Biochemist: The target is the At1g61320/AtMIF1 LRR domain-containing protein from Triticeae.

Target sequence: MRSLTNLSLSFVHITGDELGFLLSSSFSLEQLDLSCCSEIISLKIPCLQHLMCLKVSKCDILQVIESKAPNISSFHFNGDQQVQLLLGESLQLKKITISHSCVLRYARVMLPSTIPNLETLTIYSVLDEMDSPPMLPSKFVHLKYLNIKIPRWTFPPACDILLFISFLDACPCLETFHLHVSNCPCCNIY

Starting binder: MKSIYIVRTFKVKDLEEAKKYLKKSLEALEDIEISGLYFEIIDENGDILIKIESKEELKEFVESL

Backbone model:
């Protein structure tokens, strides 16, 4: 464990406490990838100096991600529900990929203040949200790359391209915006 | 200097619905500089009816209606 740089746990029966114990001796860890670990309610990451990349996917009962790791620069989250992020001073966190319920509203309202130095944001949305703009939109003052992907496979938005153009107003320093909205219900043909 | 890329597929029942979506899209993008645009209009069978590969093509198509 002490020489391990990459840890990937997929479909593992491990609790948050057991994982925390395992991580406490993983001093060289650079990447942590948790997938389908359905027993973790709270993920508590100790002060791992070399941990740069955190990926958490489909951990069904996860409610909170708390991290003391000072150098995380890339975070990926995929789940059904929003999780609470307690990342302390997230000054090094530059890149987020995120997908969960109501992710567009979360990105507009919460992310700018939660991750103030964010430079790259990728959002996967199923448009399960109400079509109302936030009254006091926060701004992503350092964001350079925004990618929004909408698989229209789910029930269609009444939304227009105008809904996504409002993100341009929130991102004054944006260099690149990609919007991909697929209207192909057959994207998963096998 | 913003680089803006938009890719959209529209599934329509008929040409009138396609014209409606394309006209609405041009109105939404009127004051926005677009670096890349790709629209596909497909029928209920998934066959491509209309393909638009730039904002200039979108404008020309809508103005020809």
């Amino acid at each position: 464990m002490r020489s391990l740089t990459n840890l990937s746990l997929s479909f593992v029966h491990i609790t948050g406490d057991e994982l925390g114990f395992l991580l406490s001796s993983s001093f060289s860890l650079e990447q942590l990838d948790l997938s389908c670990c359905s027993e973790i309610i709270s993920l508590k990451i100790p002060c791992l100096q070399h941990l740069m990349c955190l990926k958490v996917s489909k951990c069904d009962i996860l409610q909170v991600i708390e991290s003391k790791a000072p150098n995380i620069s890339s975070f990926h989250f995929n789940g059904d529900q929003q999780v609470q992020l307690l990342l302390g001073e997230s000054l090094q966190l530059k890149k987020i990929t995120i997908s969960h319920s109501c992710v567009l509203r979360y990105a507009r309202v919460m992310l700018p203040s939660t991750i103030p130095n964010l430079e790259t944001l990728t959002i996967y949305s199923v448009l399960d949200e109400m079509d109302s703009p936030p009254m006091l939109p926060s701004k992503f003052v350092h964001l350079k790359y925004l990618n929004i992907k909408i698989p229209r496979w789910t029930f269609p938005p009444a939304c227009d391209i105008l809904l996504f153009i409002s993100f341009l107003d929130a991102c004054p320093c944006l260099e690149t915006f990609h919007l991909h909205v697929s209207n192909c219900p057959c994207c998963n043909i096998y | 200097m913003k680089s803006i890329y938009i890719v959209r597929t529209f599934k329509v029942k008929d040409l009138e619905e396609a014209k409606k979506y394309l006209k609405k899209s041009l109105e939404a993008l009127e004051d926005i500089e677009i670096s890349g645009l790709y629209f596909e209009i497909i029928d209920e069978n998934g066959d491509i009816l209309i393909k638009i590969e730039s904002k200039e093509e979108l404008k020309e198509f809508v103005e020809s209606l």

Structural biologist: All structures and binding effects here are predicted by assessing modelled interfaces, not measured.

Biochemist: What affinity change is expected for p.Lys2Glu/p.Ile4Val?

Structural biologist: None to speak of, so the baseline stays. In the binder's opening loop, Lys2 rests against target Leu174, whereas glutamate only grazes Leu174 and Glu175. On the binder's first strand, Val4 stays hydrophobic, keeping target Phe177 and trading Leu168 for Phe164. Binder Thr9 gains backbone hydrogen bonds to target Ser182 and Asn183.

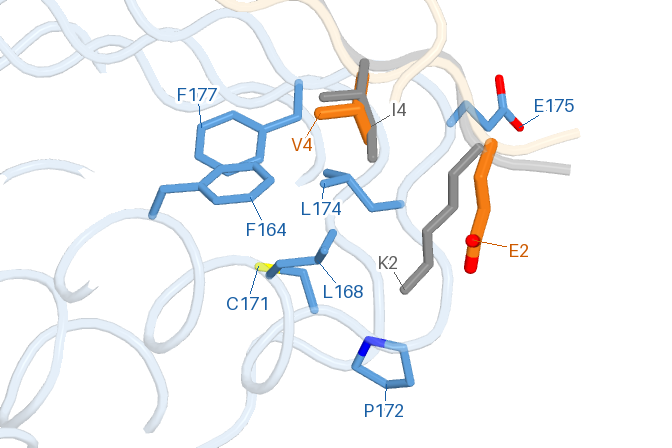
The p.Lys2Glu/p.Ile4Val swaps near target Phe164, Leu174 and Phe177, with old side chains gray, new ones orange and target residues blue. Dashes in these pictures mark polar contacts in a single prediction; some don't hold up in repeat predictions, and the text doesn't count them.

Biochemist: Does p.Lys2Pro/p.Ser3Lys leave binding unchanged?

Structural biologist: No, predicted binding rises sharply, making this the baseline. Pro2 packs against target Glu175 as well as Leu174, and Lys3 keeps serine's backbone bonds to target Glu175 and Phe177. Binder Phe10 reaches target Trp153, and Thr9 gains the same bonds as in the previous mutant. Proline may stiffen the strand's entrance, but neither swap is isolated.

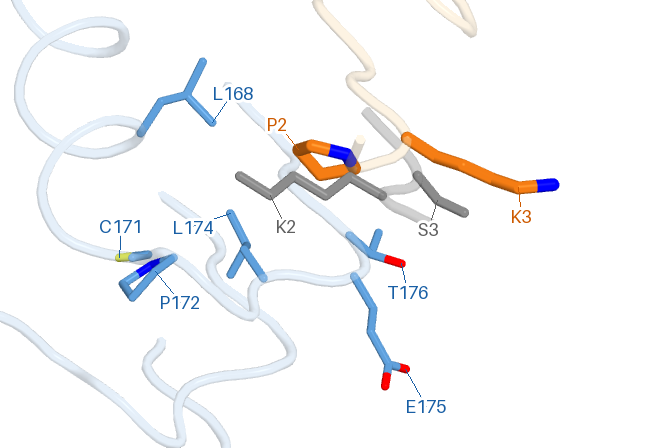
The p.Lys2Pro/p.Ser3Lys swaps beside target Leu174, Glu175 and Thr176.

Biochemist: Is p.Ile4Lys/p.Leu29Arg better, worse or the same as the baseline?

Structural biologist: Far worse in the prediction, with no reliable docking. In the baseline, Ile4 contacts target Phe164 and Leu168, while Leu29, on the binder's first helix, contacts target Ile161 and Phe164. Burying positive charges against that greasy helical surface is probably costly.

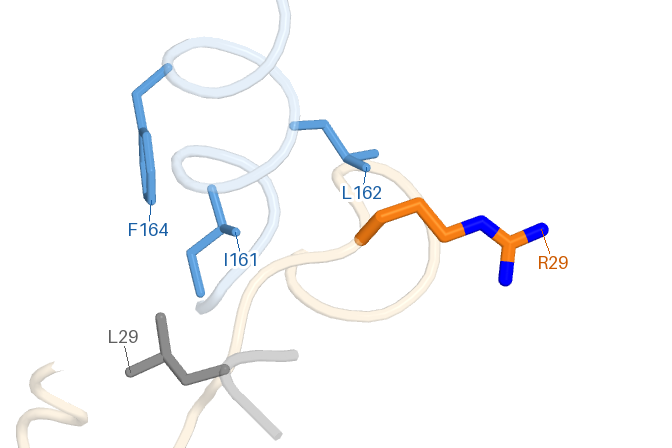
The p.Leu29Arg swap, laid onto the earlier pose, near target Ile161, Leu162 and Phe164.

Biochemist: Can I order p.Ile4Tyr/p.Phe10Ala without worrying about losing binding?

Structural biologist: No, binding likely drops steeply, and the binder's placement becomes uncertain. Tyrosine may crowd Ile4's spot beside target Phe164 and Leu168. Further along the strand, alanine removes the ring with which Phe10 meets target Trp153, Val181 and Asn183. Either could be responsible.

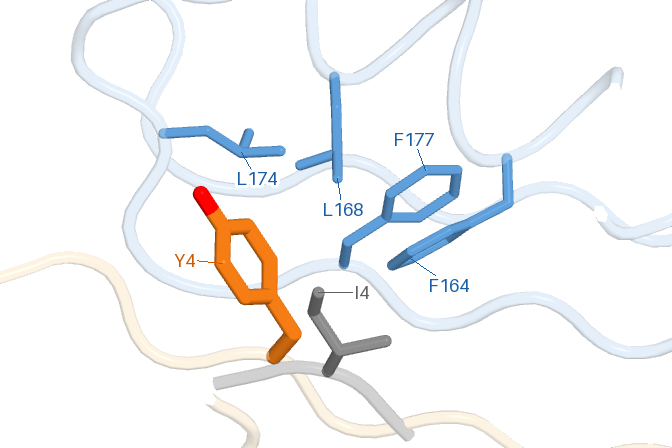
The p.Ile4Tyr swap near target Phe164, Leu168 and Phe177.

Biochemist: Would you expect p.Pro2Phe/p.Ser25Ala to destabilise the complex?

Structural biologist: Yes, it is likely much less stable, with no trustworthy binding arrangement. Helix residue Ser25 only brushes target Ala158 and Ile161, so I lean toward position 2 as the cause. Phenylalanine lacks proline's backbone constraint and may fit poorly against target Leu174 and Glu175.

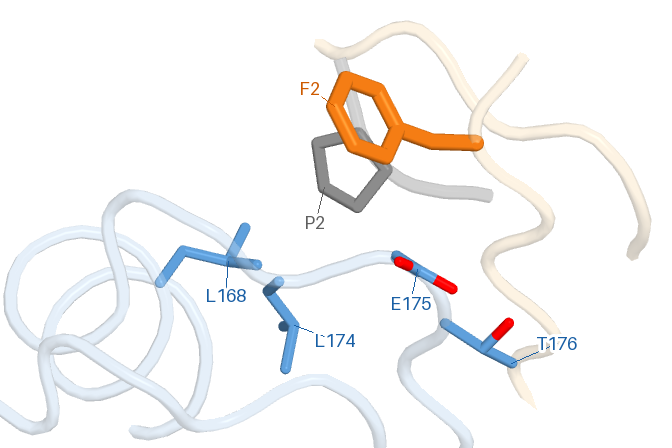
The p.Pro2Phe swap, laid onto the earlier pose, beside target Leu174 and Glu175.

Biochemist: Is p.Lys3Arg/p.Tyr5Arg/p.Leu29Phe/p.Ile32Arg an improvement over the baseline?

Structural biologist: No, it's a large predicted step backward. Arg3 loses the backbone bond to target Phe177. Arg5 keeps target His178 but gives up tyrosine's Thr176 contact and backbone bonds to Phe177 and Leu179. Phe29 loses target Ile161. Loop residue Arg32 exchanges target Phe164 and Ile165 for Leu168 and a salt bridge with Asp169, which apparently cannot offset the frayed strand pairing.

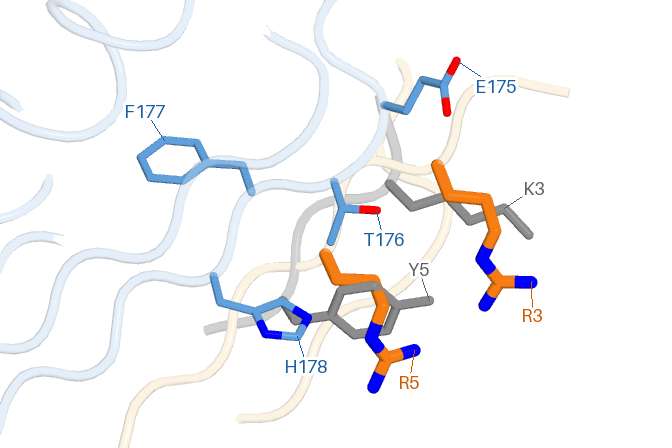
The p.Tyr5Arg and p.Lys3Arg swaps along target Glu175 to His178.

Biochemist: What affinity change is expected for p.Arg8Glu/p.Lys24Gln?

Structural biologist: Essentially none, so the baseline stands. Strand residue Arg8 forms a salt bridge with target Asp160 and leans on Ile161. Glutamate instead contacts target Cys159 and hydrogen-bonds to its backbone, perhaps compensating. Helix position 24 stays marginal, brushing target Pro157 instead of Ala158. The salt bridge seems dispensable here.

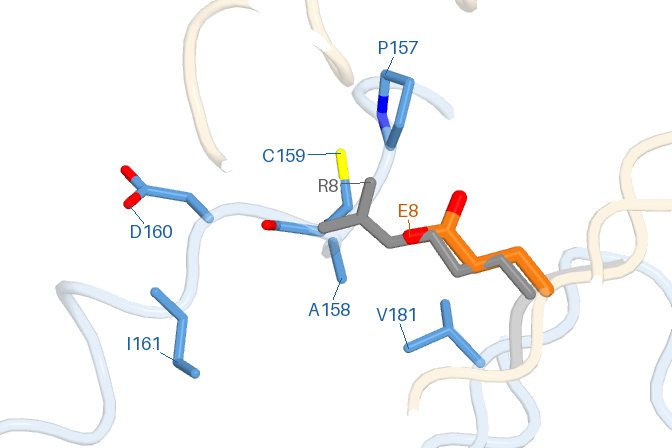
The p.Arg8Glu swap near target Cys159, Asp160 and Ile161.

Biochemist: Does p.Lys3Ser/p.Val7Thr/p.Asp14Asn/p.Tyr21Lys leave binding unchanged?

Structural biologist: No, predicted binding falls sharply and the binder shifts. Ser3 and Thr7 preserve the strand pairing, and Thr7 adds a hydrogen bond to target His178. Loop position 14 makes no lasting contact either way. On the helix, Lys21 abandons target Pro157, which tyrosine covers, so lost nonpolar packing may contribute.

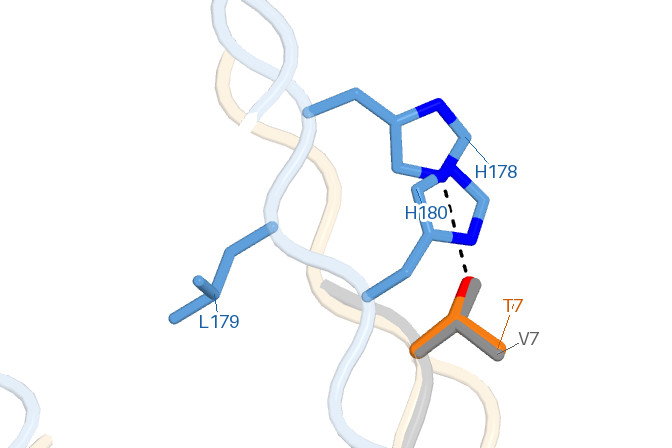
The p.Val7Thr swap beside target His178, Leu179 and His180.

Biochemist: Is p.Lys3Ser/p.Phe10Tyr/p.Lys11Glu/p.Tyr21Lys better, worse or the same?

Structural biologist: Much worse, by prediction. Ser3 retains its backbone bonds. Tyr10 trades target Trp153 and Val181 for Pro157, while Glu11 keeps its backbone bond to target Asn183 but loses Cys184. Lys21 scarcely reaches target Pro157. This mutant shares p.Lys3Ser and p.Tyr21Lys with the previous one, casting suspicion on both.

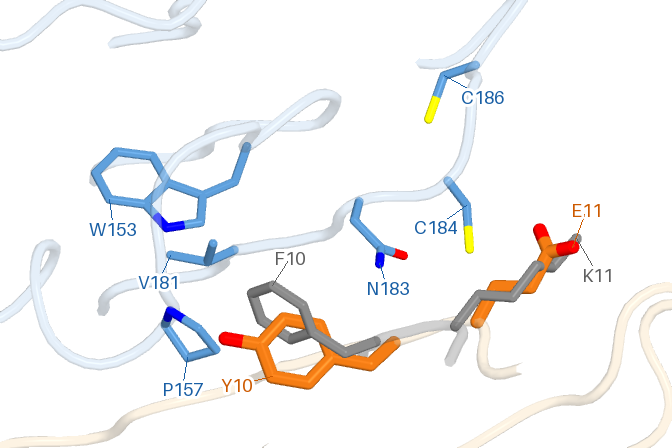
The p.Phe10Tyr/p.Lys11Glu swaps near target Trp153, Pro157, Asn183 and Cys184.

Biochemist: Can I order p.Ile4Ala/p.Thr9Asp/p.Phe10Tyr/p.Leu29Phe without risking binding?

Structural biologist: No, expect a large loss, with no dependable docking. The swaps alter Ile4 and Leu29, both against target Phe164, along with Phe10's packing and Thr9, whose backbone bonds to target Val181, Ser182 and Asn183. Aspartate is a poor strand former and might loosen that pairing, but the causes cannot be separated.

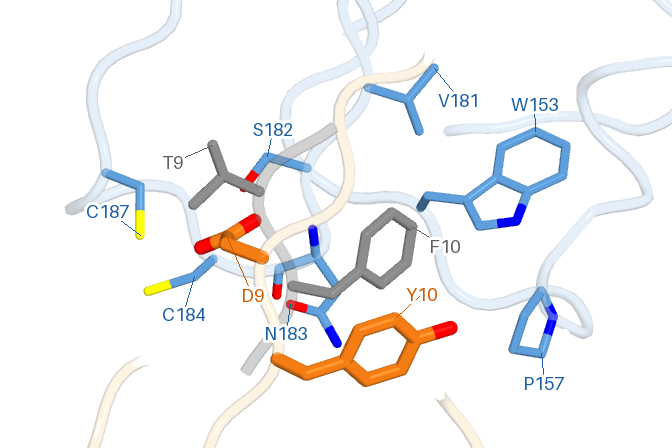
The p.Phe10Tyr and p.Thr9Asp swaps, laid onto the earlier pose, near target Trp153, Val181 and Asn183.

Biochemist: Would you expect p.Ile4Ser/p.Tyr21Ile to destabilise the complex?

Structural biologist: No, stability likely stays about the same, and the baseline remains. Ser4 keeps target Phe164 but loses Leu168, while binder Ile34 picks up Phe164. Ile21 covers target Pro157 as tyrosine does. So position 4 can apparently shrink, and position 21 needs no aromatic ring.

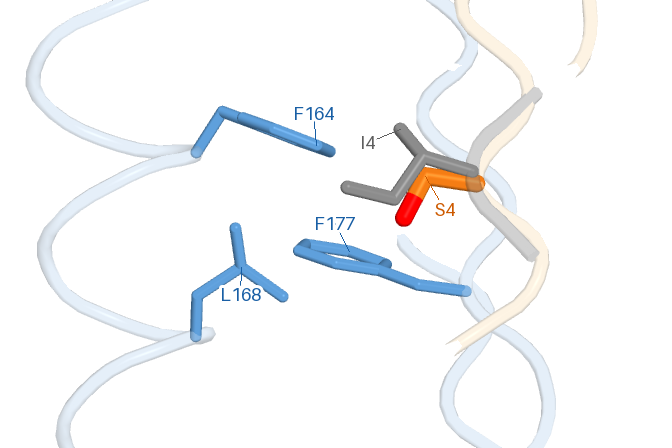
The p.Ile4Ser swap near target Phe164, Leu168 and Phe177.

Biochemist: Is p.Thr9Ile/p.Ala28Ile an improvement over the baseline?

Structural biologist: Yes, a predicted improvement, and it becomes the baseline. Ile9 loses threonine's contact with target Cys187 but keeps the backbone bonds, and its branched side chain suits a strand. On the helix, Ile28 reaches target Leu162 as well as Ile161, plausibly burying more hydrophobic surface than alanine. Binder Arg8 also gains a hydrogen bond to target Pro157's backbone.

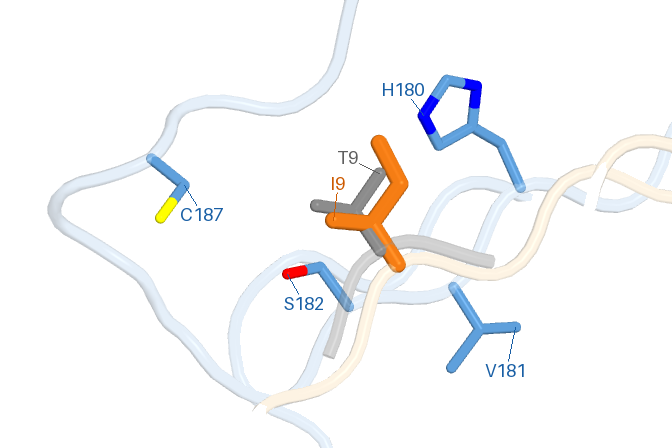
The p.Thr9Ile swap near target Val181, Ser182 and Cys187.

Biochemist: What affinity change is expected for p.Arg8Asn/p.Lys11Leu?

Structural biologist: A decrease, so neither swap stays. Asn8 loses arginine's bonds to target Asp160 and Pro157, only skimming Ile161 and Val181. Leu11 keeps the backbone bond to target Asn183 but loses Cys184. Since glutamate is tolerated at 8 on the earlier baseline, the problem may be that asparagine offers no replacement bond, or it may lie with Leu11.

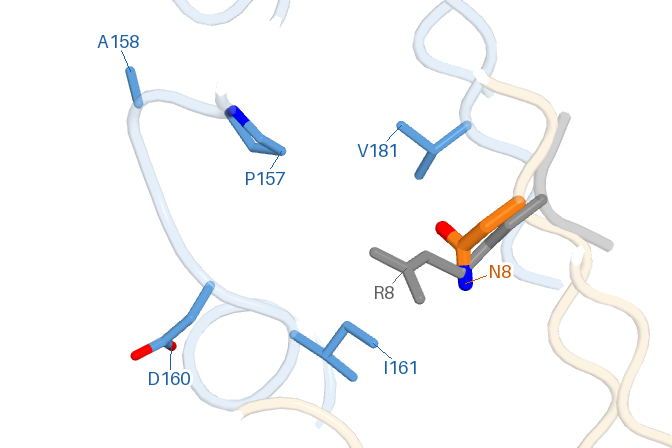
The p.Arg8Asn swap near target Pro157, Asp160 and Ile161.

Biochemist: Does p.Tyr5Ile/p.Ile42Val leave binding unchanged?

Structural biologist: No, predicted binding goes down. Ile5 preserves the backbone pairing and the contact with target His178, but loses Thr176. On the binder's second strand, Val42 gives up a faint contact with target Cys187. Tyrosine's broad ring may cover the target strand better, though the swaps aren't separated.

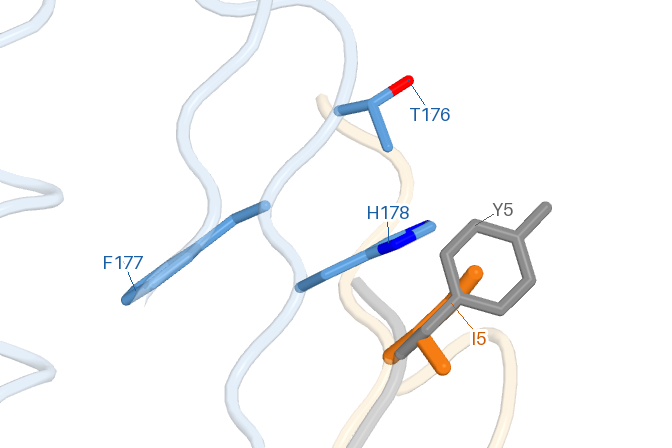
The p.Tyr5Ile swap beside target Thr176, Phe177 and His178.

Biochemist: Is p.Val7Glu/p.Phe10Leu/p.Tyr21Leu/p.Ile32Tyr better, worse or the same?

Structural biologist: Better in the prediction, so it becomes the baseline. Glu7 keeps valine's backbone pairing and adds a hydrogen bond to target His180, a suitable partner for a carboxylate. Leu10 trades target Pro157 for Ser182 while keeping Asn183. Leu21 covers target Ala158 as well as Pro157. Tyr32 moves from target Ile165 to Phe164 and Leu168, while binder Ile28 exchanges target Leu162 for Phe164 and Ile165. The gain belongs to the combination.

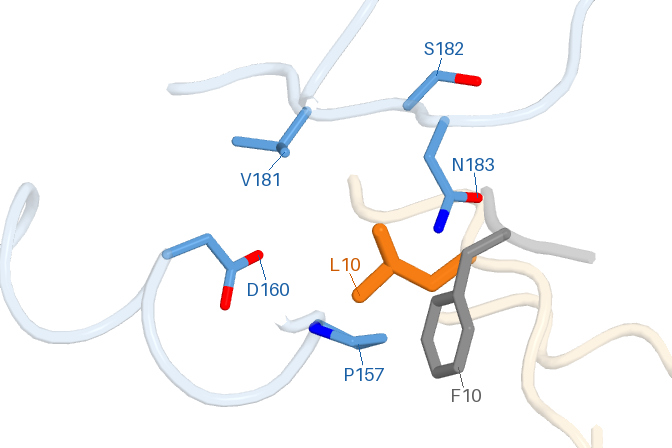
The p.Phe10Leu swap near target Pro157, Ser182 and Asn183.

Biochemist: Which design is best overall?

Structural biologist: That mutant, which has a confidently modelled interface and is predicted to bind far better than the start. It carries p.Lys2Pro/p.Ser3Lys/p.Val7Glu/p.Thr9Ile/p.Phe10Leu/p.Tyr21Leu/p.Ala28Ile/p.Ile32Tyr.

Final binder: MPKIYIERILKVKDLEEAKKLLKKSLEILEDYEISGLYFEIIDENGDILIKIESKEELKEFVESL

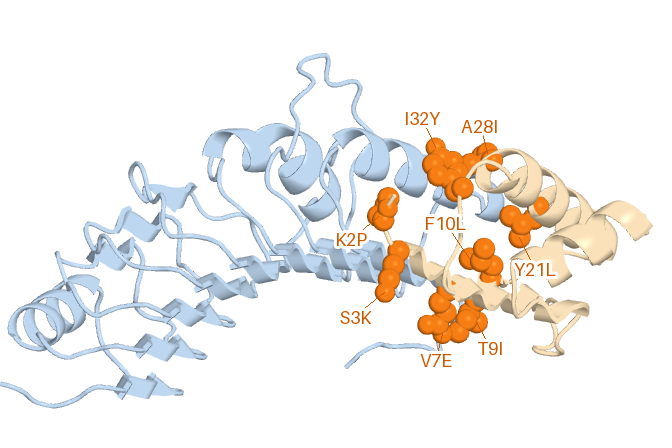
The final complex, with the target pale blue, the binder pale orange and side chains that differ from the start as orange spheres.

Biochemist: What does this target want from a binder?

Structural biologist: The predictions favor a strand whose positions 3, 5, 7, 9 and 11 make backbone bonds along target Glu175 to Asn183. The preferred version begins with Pro2 and Lys3, lays Tyr5 over target Thr176 and His178, offers Glu7 to target His180, and continues through hydrophobic Ile9 and Leu10. Position 8 seems to suit a side chain that can make a polar bond near target Asp160.

They also favor nonpolar cover for the target's helical surface: position 21 over Pro157, and Ile4, Ile6, Ile28, Leu29 and Tyr32 around Ile161, Phe164, Ile165 and Leu168. They argue against positive charges at 4, 21, 29 and 32, aromatic rings at 2, 4 and 29, and anything that frays the strand pairing, though each warning comes from mutants with several swaps.